Designing a minibinder against a Streptomyces DUF3558 protein

The target is a DUF3558 domain-containing protein from Streptomyces, possibly just one domain of it: MTTTVPRRPALLLAGTAALAVFAGCLHTAASERAERVDTRGYRLVPPRSVGGMPWSTGLLEQYVGVVDCAGTPSDADCYQGQTEVLGIGISPSDANRIVPGAVGSGANYHPPADEYVRYVAFRGLQGRVSDPEKALRRMIDSLHRGEQMPFPPASLRWDGPYRTVPLGPYDGAVMKCRQGEEVHVQAGRPERRTPNNRCVWADRSTVAVTEADLPVRKLAELTAELYRTARVKAK

The starting binder has 76 residues arranged in three helices: MNKEYIQKIKKSIERQIKIFEKNLKKSKNEKFKKYLKNRIKKLKEMKEVLSYMEENDADDDDVFLVAKKVRHEFFI

Folding the sequences together gives this model.
């Protein structure tokens, strides 16, 4: 097995890779070159559009950092305002457990011609996230606990577990998506059902949720776009 | 027309308005207060639409679409 030692000038003669192999191997060298993008220190700034869908011009306009709890992590009124105003459907204590001192942002997106049926709701919290896997689980659990409360005529039904969706070489980043339905009950009439799919991400500075009446694969694509475009490095 | 369904939607809107008004009274942040005033205004407008639909015996499909819009905009 021919080996190369990357830290030597001769090793930068990568042209010798046709001949050179070491105790590692070419896959070891490629693994050492894997790029990991740091995900600390980002803010959430909703973009003007996602997937060609502009900001909603309807009931909710885009907002950035309207509720800021970063300096007062124990302030229940601040956290209650953030979660209830954002419409995430999670408790203030859960929001603080997910991202201590979180700053909230969000937007809705849908084409003007389809404002009633095709939307992407985007809501997120920014702040220090020491353990993104744990934050993701806490967000998912908190969303599940909240599903029973804010809009009694409707309930959510899920078709199975969250499934991991790759985001790329972002350090500490995880995303999962779930397929389901929004079910409306009208007394004396059949139930009405529409798709309601959800994605959640967490990385070292952001935790966010998307929800849409779109196929789950399409939502995952749009959410990955939001992951790249809504995260803005803090100065 | 399903009056009970419209009333449940309106009650959800009323509850949300009360939450926003409570936060509006407590807040010292002028940007947040402006945001809350706008949200309250828009919720009141939607409640008026639902009242109009109730008074005019609107089609069940139209009421359903409005309900989806309200949830989509305010109750994710």
């Amino acid at each position: 097995m021919t080996t190369t030692v990357p830290r030597r000038p001769a090793l930068l003669l990568a042209g010798t890779a046709a001949l050179a192999v070491f105790a590692g191997c070419l896959h070891t060298a490629a693994s050492e070159r894997a790029e990991r993008v740091d995900t600390r220190g980002y803010r959430l700034v909703p973009p003007r559009s996602v997937g060609g869908m502009p900001w909603s011009t309807g009931l909710l306009e885009q907002y950035v950092g309207v509720v800021d709890c970063a300096g007062t992590p124990s302030d229940a009124d601040c956290y209650q305002g953030q979660t209830e105003v954002l419409g995430i459907g999670i408790s203030p204590s859960d929001a603080n457990r997910i991202v201590p001192g979180a700053v909230g942002s969000g937007a809705n997106y849908h084409p003007p011609a389809d404002e009633y049926v095709r939307y992407v709701a985007f809501r997120g919290l920014q702040g220090r996230v020491s353990d993104p896997e744990k934050a993701l689980r806490r967000m998912i659990d908190s969303l599940h606990r909240g599903e029973q409360m804010p809009f009694p005529p409707a309930s959510l039904r899920w078709d199975g577990p969250y499934r991991t969706v790759p985001l790329g070489p972002y350090d500490g980043a995880v995303m999962k998506c779930r397929q389901g339905e929004e079910v409306h009950v009208q007394a004396g009439r059949p139930e009405r059902r529409t798709p309601n799919n959800r994605c959640v991400w967490a990385d070292r500075s952001t935790v966010a949720v998307t929800e849409a009446d779109l196929p789950v694969r399409k939502l995952a694509e749009l959410t990955a776009e939001l992951y790249r475009t809504a995260r803005v490095k803090a100065k | 027309m399903n009056k009970e369904y419209i009333q449940k939607i309106k009650k959800s809107i009323e509850r949300q308005i009360k939450i926003f008004e409570k936060n509006l009274k407590k807040s010292k942040n002028e940007k947040f207060k402006k945001y809350l005033k706008n949200r309250i205004k828009k919720l009141k407008e939607m409640k008026e639409v639902l009242s109009y639909m109730e008074e005019n015996d609107a089609d069940d499909d139209d009421v359903f679409l409005v309900a989806k819009k309200v949830r989509h905009e305010f109750f994710i």

The site combines nonpolar and charged surfaces. The binder's first helix runs past target F151 and P153 and on to E84 and V85, while its second meets L59 and V85. The third crosses H184, R192 and T194 and reaches the acidic E182, E211 and D213, and the tail ends near target A121. All structures and outcomes here come from computer prediction, with no binding measured at the bench. Each candidate is built from, and compared with, the best design so far, called the parent sequence.

Candidate 1. The first substitution is I to M at position 76, the binder's last residue. The isoleucine rests against target G87, I88, A121, R123 and E211, and its backbone hydrogen-bonds to that of G87. The candidate is predicted to bind better and becomes the parent sequence. Methionine keeps A121 and E211, gives up the rest and reaches V209. Its flexible, unbranched chain probably fits along these strands more easily than branched isoleucine.

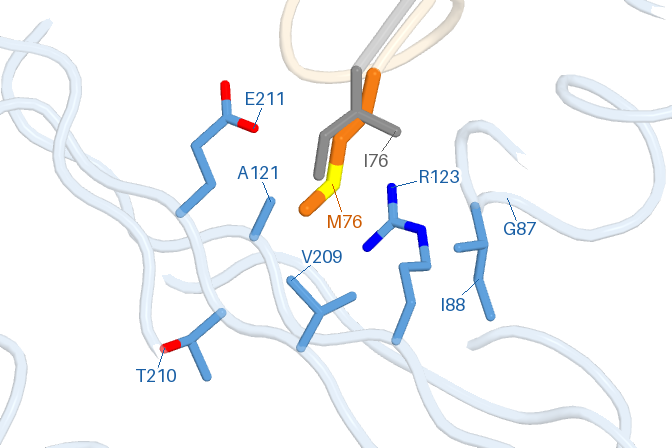
I to M at position 76 near target G87, A121, V209 and E211, with the old side chain in gray, the new one in orange and target residues in blue. Dashes in these pictures mark polar contacts in a single prediction; a bond that most other predictions lack is treated as absent in the text.

Candidate 2. The second helix receives Y to F at position 35. The tyrosine touches target L59 and V85 and hydrogen-bonds to the backbone of E84 and V85. Predicted binding is about the same, so the parent sequence stays. Phenylalanine retains only the V85 contact, which suggests that the lost hydroxyl contributes little overall.

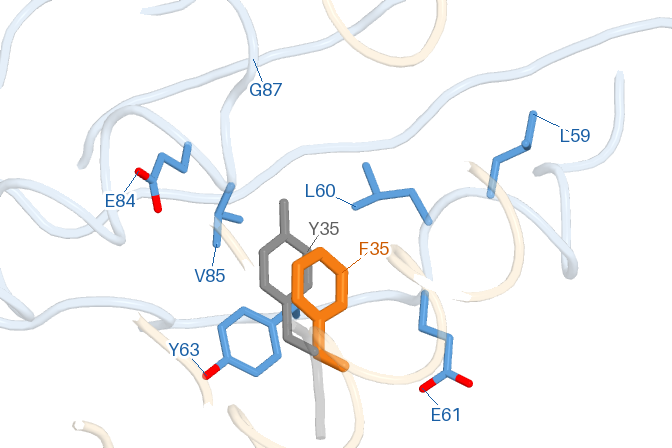
Y to F at position 35, with target L59, E84 and V85.

Candidate 3. Four substitutions come together: Y to F at position 5, Q to F at position 16, R to H at position 39 and E to R at position 73. Y5 lies against target P153, H184 and Q186, hydrogen-bonding to H184, and Q16 touches E84. R39 forms a salt bridge with E84 but sits near the like-charged R123. E73 hydrogen-bonds to T57 and, through its backbone, to R123. This design is predicted to bind far worse and is dropped. The binder moves on the target: F5 keeps only Q186, F16 and H39 find no lasting partner, and R73 merely grazes T57 and Y116. Losing polar contacts from all three helices is a plausible cause, though no single substitution can be blamed.

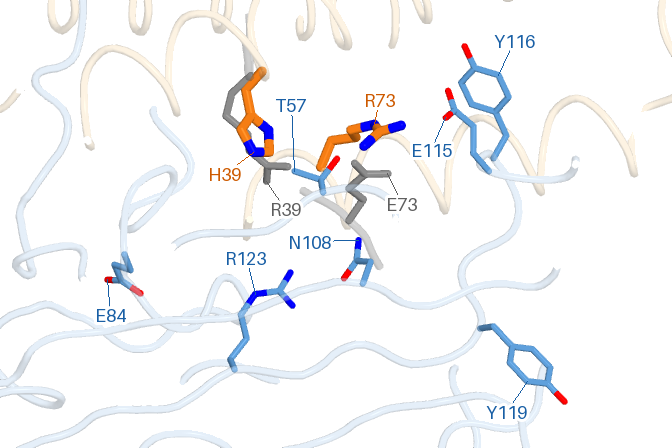
E to R at position 73 and R to H at position 39, with target T57, E84, Y116 and R123.

Candidate 4. Near the start of the first helix comes E to R at position 4, where the glutamate only brushes target A187. The prediction is essentially unchanged, and the parent sequence is kept. Arginine makes no persistent contact, so this position probably lies too far out for its charge to matter.

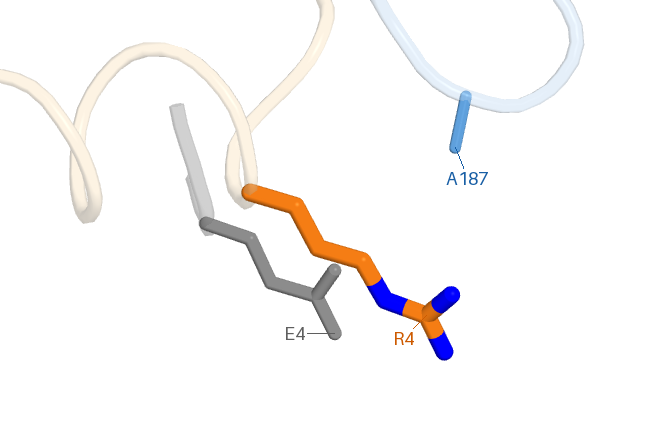
E to R at position 4, beside target A187.

Candidate 5. In the third helix, V to F at position 70 replaces a small nonpolar residue that leans on target F151. The result is predicted to bind worse and is set aside. The new ring still touches F151, but binder F64 loses T194 and binder K69 loses Y119. The extra bulk may disturb the seating of the helix.

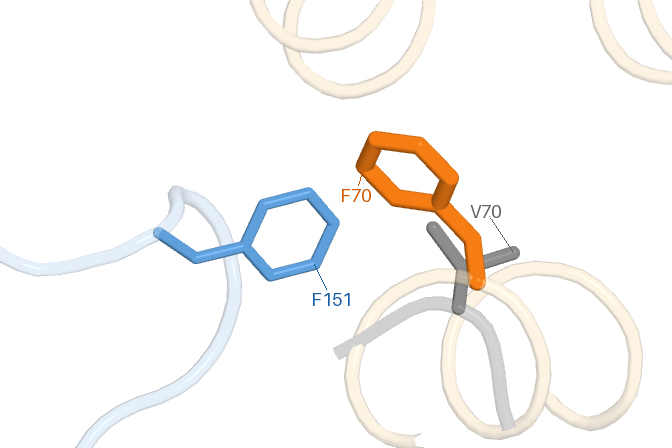
V to F at position 70, beside target F151.

Candidate 6. Next is R to Y at position 71. This third-helix arginine lies against target F151, forms salt bridges with E182 and E211, and hydrogen-bonds to N196. With tyrosine the design is predicted to bind worse, and the parent sequence stands. The ring touches F151, A154 and E182, but the arginine's polar bonds vanish and the binder repositions. Although binder K68 picks up a salt bridge to E182, this acidic patch seems to need a positive charge at position 71.

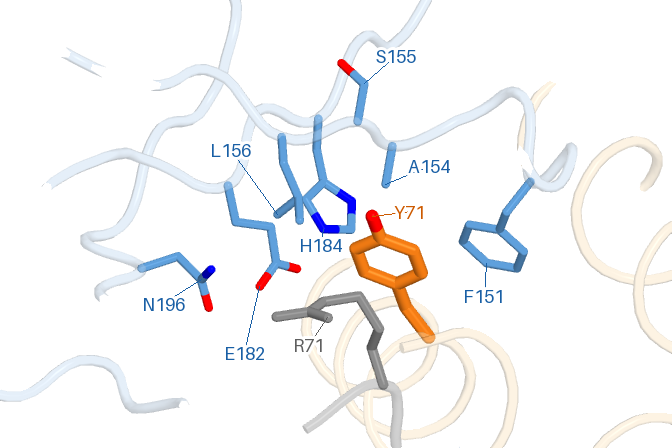
R to Y at position 71, with target F151, A154, E182 and N196.

Candidate 7. This one combines N to D at position 2, Y to F at position 35, V to L at position 49 and F to W at position 64. N2, in the opening loop, lightly touches target Q186 and R189. Y35 meets L59, E84 and V85 as before, V49 in the second helix has no regular target partner, and F64 in the third covers H184, R192 and T194. The combination is predicted to bind better, and all four substitutions enter the parent sequence. D2 settles against Q186 and A187, hydrogen-bonding to the A187 backbone, and W64 covers the same residues with a larger ring. F35 touches only L59, and L49 stays off the target. Nearby, binder Y5 gains V185 and the backbone of binder D60 bonds to Q186. A closer fit around the target's H184 to R192 segment may explain the gain, but the credit cannot be assigned to one change.

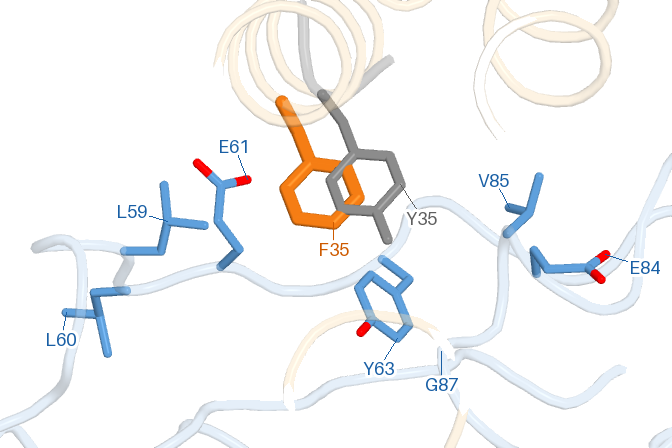
Y to F at position 35, with target L59, E84 and V85.

Candidate 8. The substitution is K to G at position 68, in the third helix. In the current parent sequence this lysine forms salt bridges with target E182 and D213 and a hydrogen bond with T194. The candidate is predicted to bind far worse and is discarded. The binder can no longer be placed reliably, so its contacts cannot be read. Glycine removes the charge and tends to destabilize helices, and either effect could contribute.

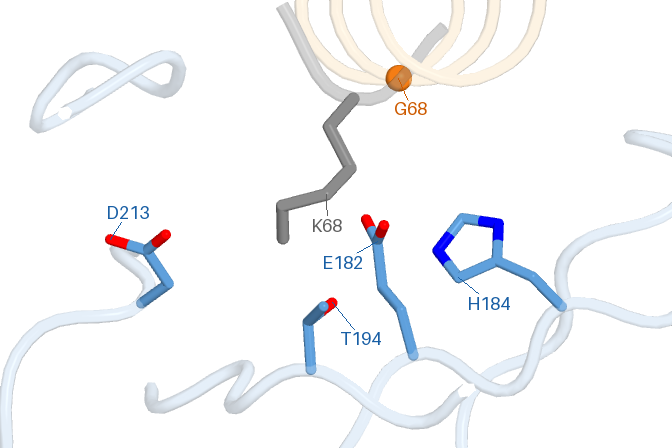
K to G at position 68, with target E182, T194 and D213.

Candidate 9. The changes are K to E at position 8, W to F at position 64, K to R at position 69 and R to Y at position 71. K8, in the first helix, rests on target P152 and P153. W64 covers H184, R192 and T194, K69 touches Y116, and R71 pairs with E182 and E211. Together they give a design predicted to bind far worse, which is not kept. The binder shifts, with E8 retaining P152, F64 keeping the tryptophan's partners, and R69 adding L60 and a hydrogen bond to the E115 backbone. Y71 spreads over F151, A154, S155, L156 and E182 without salt bridges. Since that substitution is unfavorable alone, it likely accounts for part of the loss.

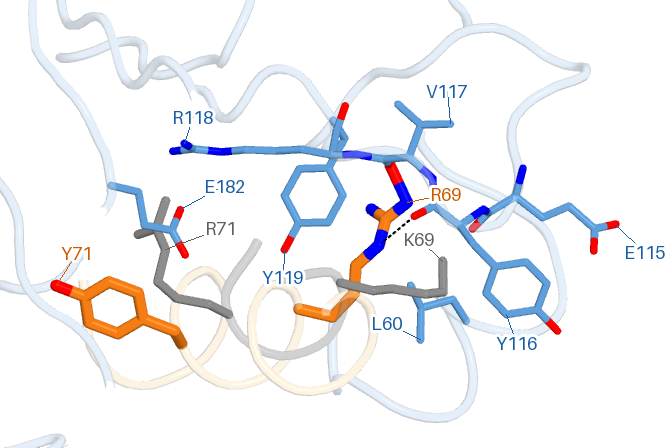
R to Y at position 71 and K to R at position 69, with target L60, E115, Y116 and E182.

Candidate 10. Now K to E at position 8 is made by itself, changing the lysine that lies along target P152 and P153. Predicted binding holds level, and the parent sequence remains. Glutamate still touches P153. Prolines offer no charge to pair with, which may be why either sign is tolerated, and this substitution alone does not explain candidate 9.

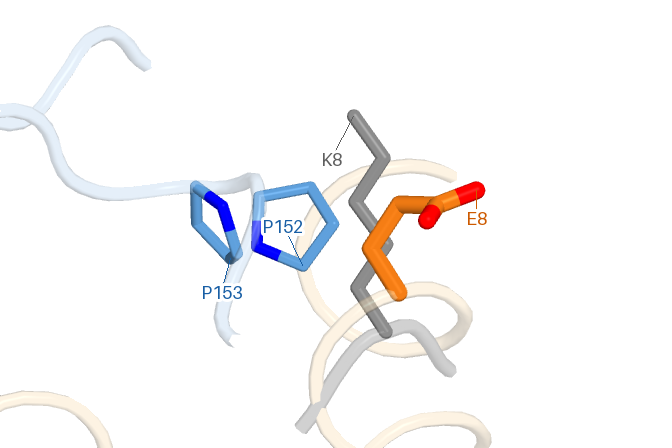
K to E at position 8, with target P152 and P153.

Candidate 11. The first helix takes F to Y at position 20, where the ring contacts target V85. No clear difference in binding is predicted, so the substitution is not adopted. Tyrosine keeps the contact and adds a hydrogen bond to the V85 backbone. That bond may only repay the cost of taking the polar groups out of water.

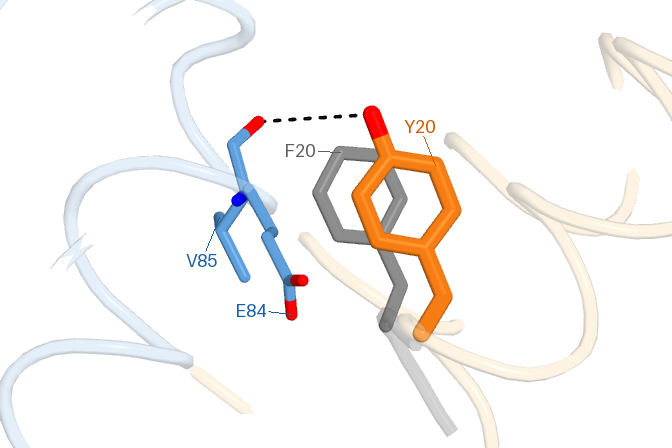
F to Y at position 20, with target E84 and V85.

Candidate 12. With S to D at position 12, the residue in question is a first-helix serine that sits against target F151. This candidate is predicted to bind worse and is left behind. Aspartate touches both F151 and P152, while binder K8 loses P153. Small, neutral serine probably suits this nonpolar surface better than a carboxylate with no charged partner.

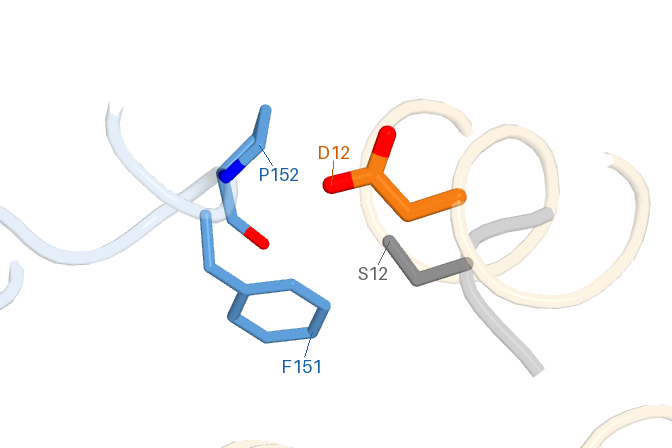
S to D at position 12, with target F151 and P152.

Candidate 13. At the end of the third helix comes E to P at position 73. Here the glutamate hydrogen-bonds to target N108, and its backbone to R123. Proline gives a design predicted to bind far worse, leaving the parent sequence in place. The backbone bond survives, but the N108 bond goes and the binder is displaced, with I9 losing target F151, R71 losing N196 and M76 losing A121. Proline may distort the helix end. Arginine here, in candidate 3, also accompanies a displaced binder, so the glutamate's hydrogen bonding may itself help set the position.

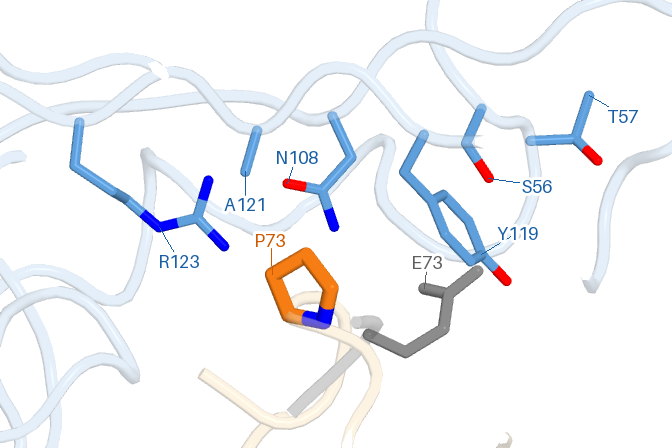
E to P at position 73, with target T57, N108 and R123.

Candidate 14. This set is S to A at position 12, Q to R at position 16, F to Y at position 20 and W to F at position 64. S12 meets target F151, Q16 skims E84, F20 touches V85, and W64 covers H184, R192 and T194. The design is predicted to bind worse and is not carried forward. A12, Y20 and F64 keep those partners, and R16 gains a hydrogen bond to the E84 backbone, so the contacts do not explain the decline. Y20 is neutral alone, which casts suspicion on the other three without separating them.

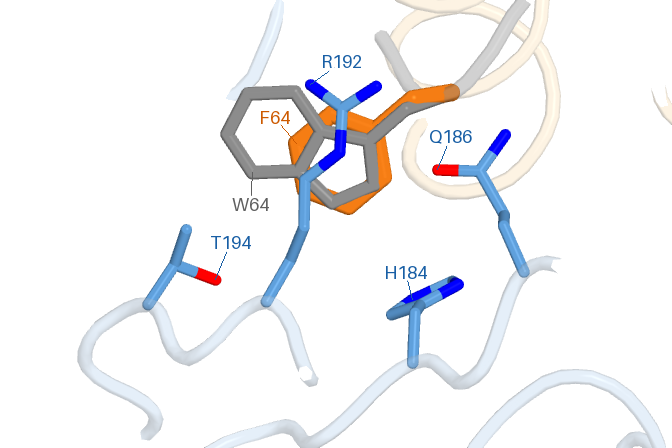
W to F at position 64, with target H184, R192 and T194.

Candidate 15. The substitutions are F to L at position 32, R to I at position 39, R to D at position 71 and F to S at position 75. F32, in the second helix, contacts target V64 and V85, and R39 lies near R123. R71 bridges to E182 and E211, and F75 in the tail rests on F151. The candidate is predicted to bind far worse and is dropped, with no dependable placement on the target. Aspartate would bring a negative charge to the acidic patch, consistent with candidate 6, but removing the aromatic rings may matter too.

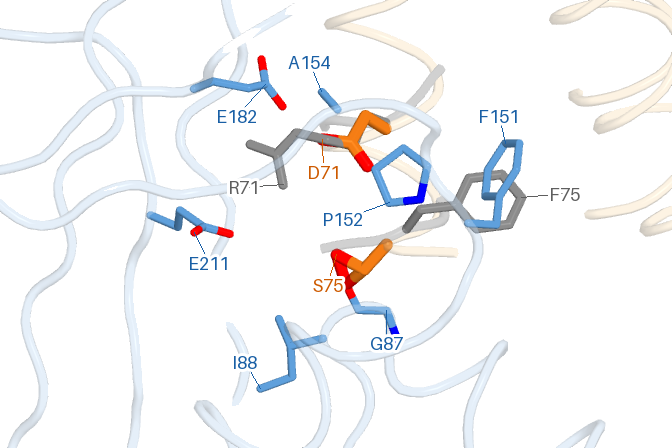
R to D at position 71 and F to S at position 75, with target F151, E182 and E211.

Candidate 16. In the third helix, L to K at position 65 replaces a leucine in only glancing contact with target Y116 and V117. Binding is predicted to be much the same, and the parent sequence is retained. Lysine lies against V117, while binder Y5 loses V185. At this edge of the site, its hydrocarbon stem can probably stand in for leucine.

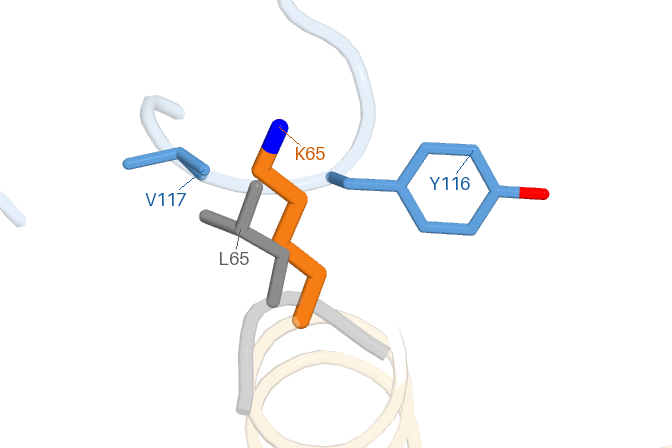
L to K at position 65, with target Y116 and V117.

The best design overall is candidate 7, which is predicted to bind better than the start and has a confidently modelled interface. It carries M76 from candidate 1, together with D2, F35, L49 and W64: MDKEYIQKIKKSIERQIKIFEKNLKKSKNEKFKKFLKNRIKKLKEMKELLSYMEENDADDDDVWLVAKKVRHEFFM

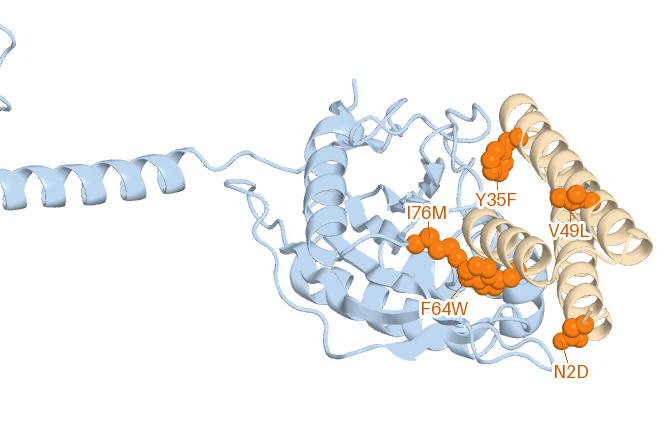
The whole final complex, with the target in pale blue, the binder in pale orange and side chains that differ from the start as orange spheres.

For this target, the predictions favor a binder anchored by its third helix: K68 and R71 supply positive charge to target E182, E211 and D213, and E73 hydrogen-bonds near N108. Around target F151 they favor a compact nonpolar V70 and a small neutral S12, with binder I9 and F75 completing the cover. At the tail, flexible methionine at position 76 is preferred to isoleucine for reaching target A121 and V209. The best design also places W64 over target H184, R192 and T194, and D2 and Y5 beside Q186, although their individual contributions are untested. Binder positions 4, 8 and 65 tolerate the charge changes tried, and positions 20 and 35 accept either F or Y. The predictions argue against removing the positive side chains at 68 or 71, or placing a bulky ring at 70, aspartate at 12 or proline at 73.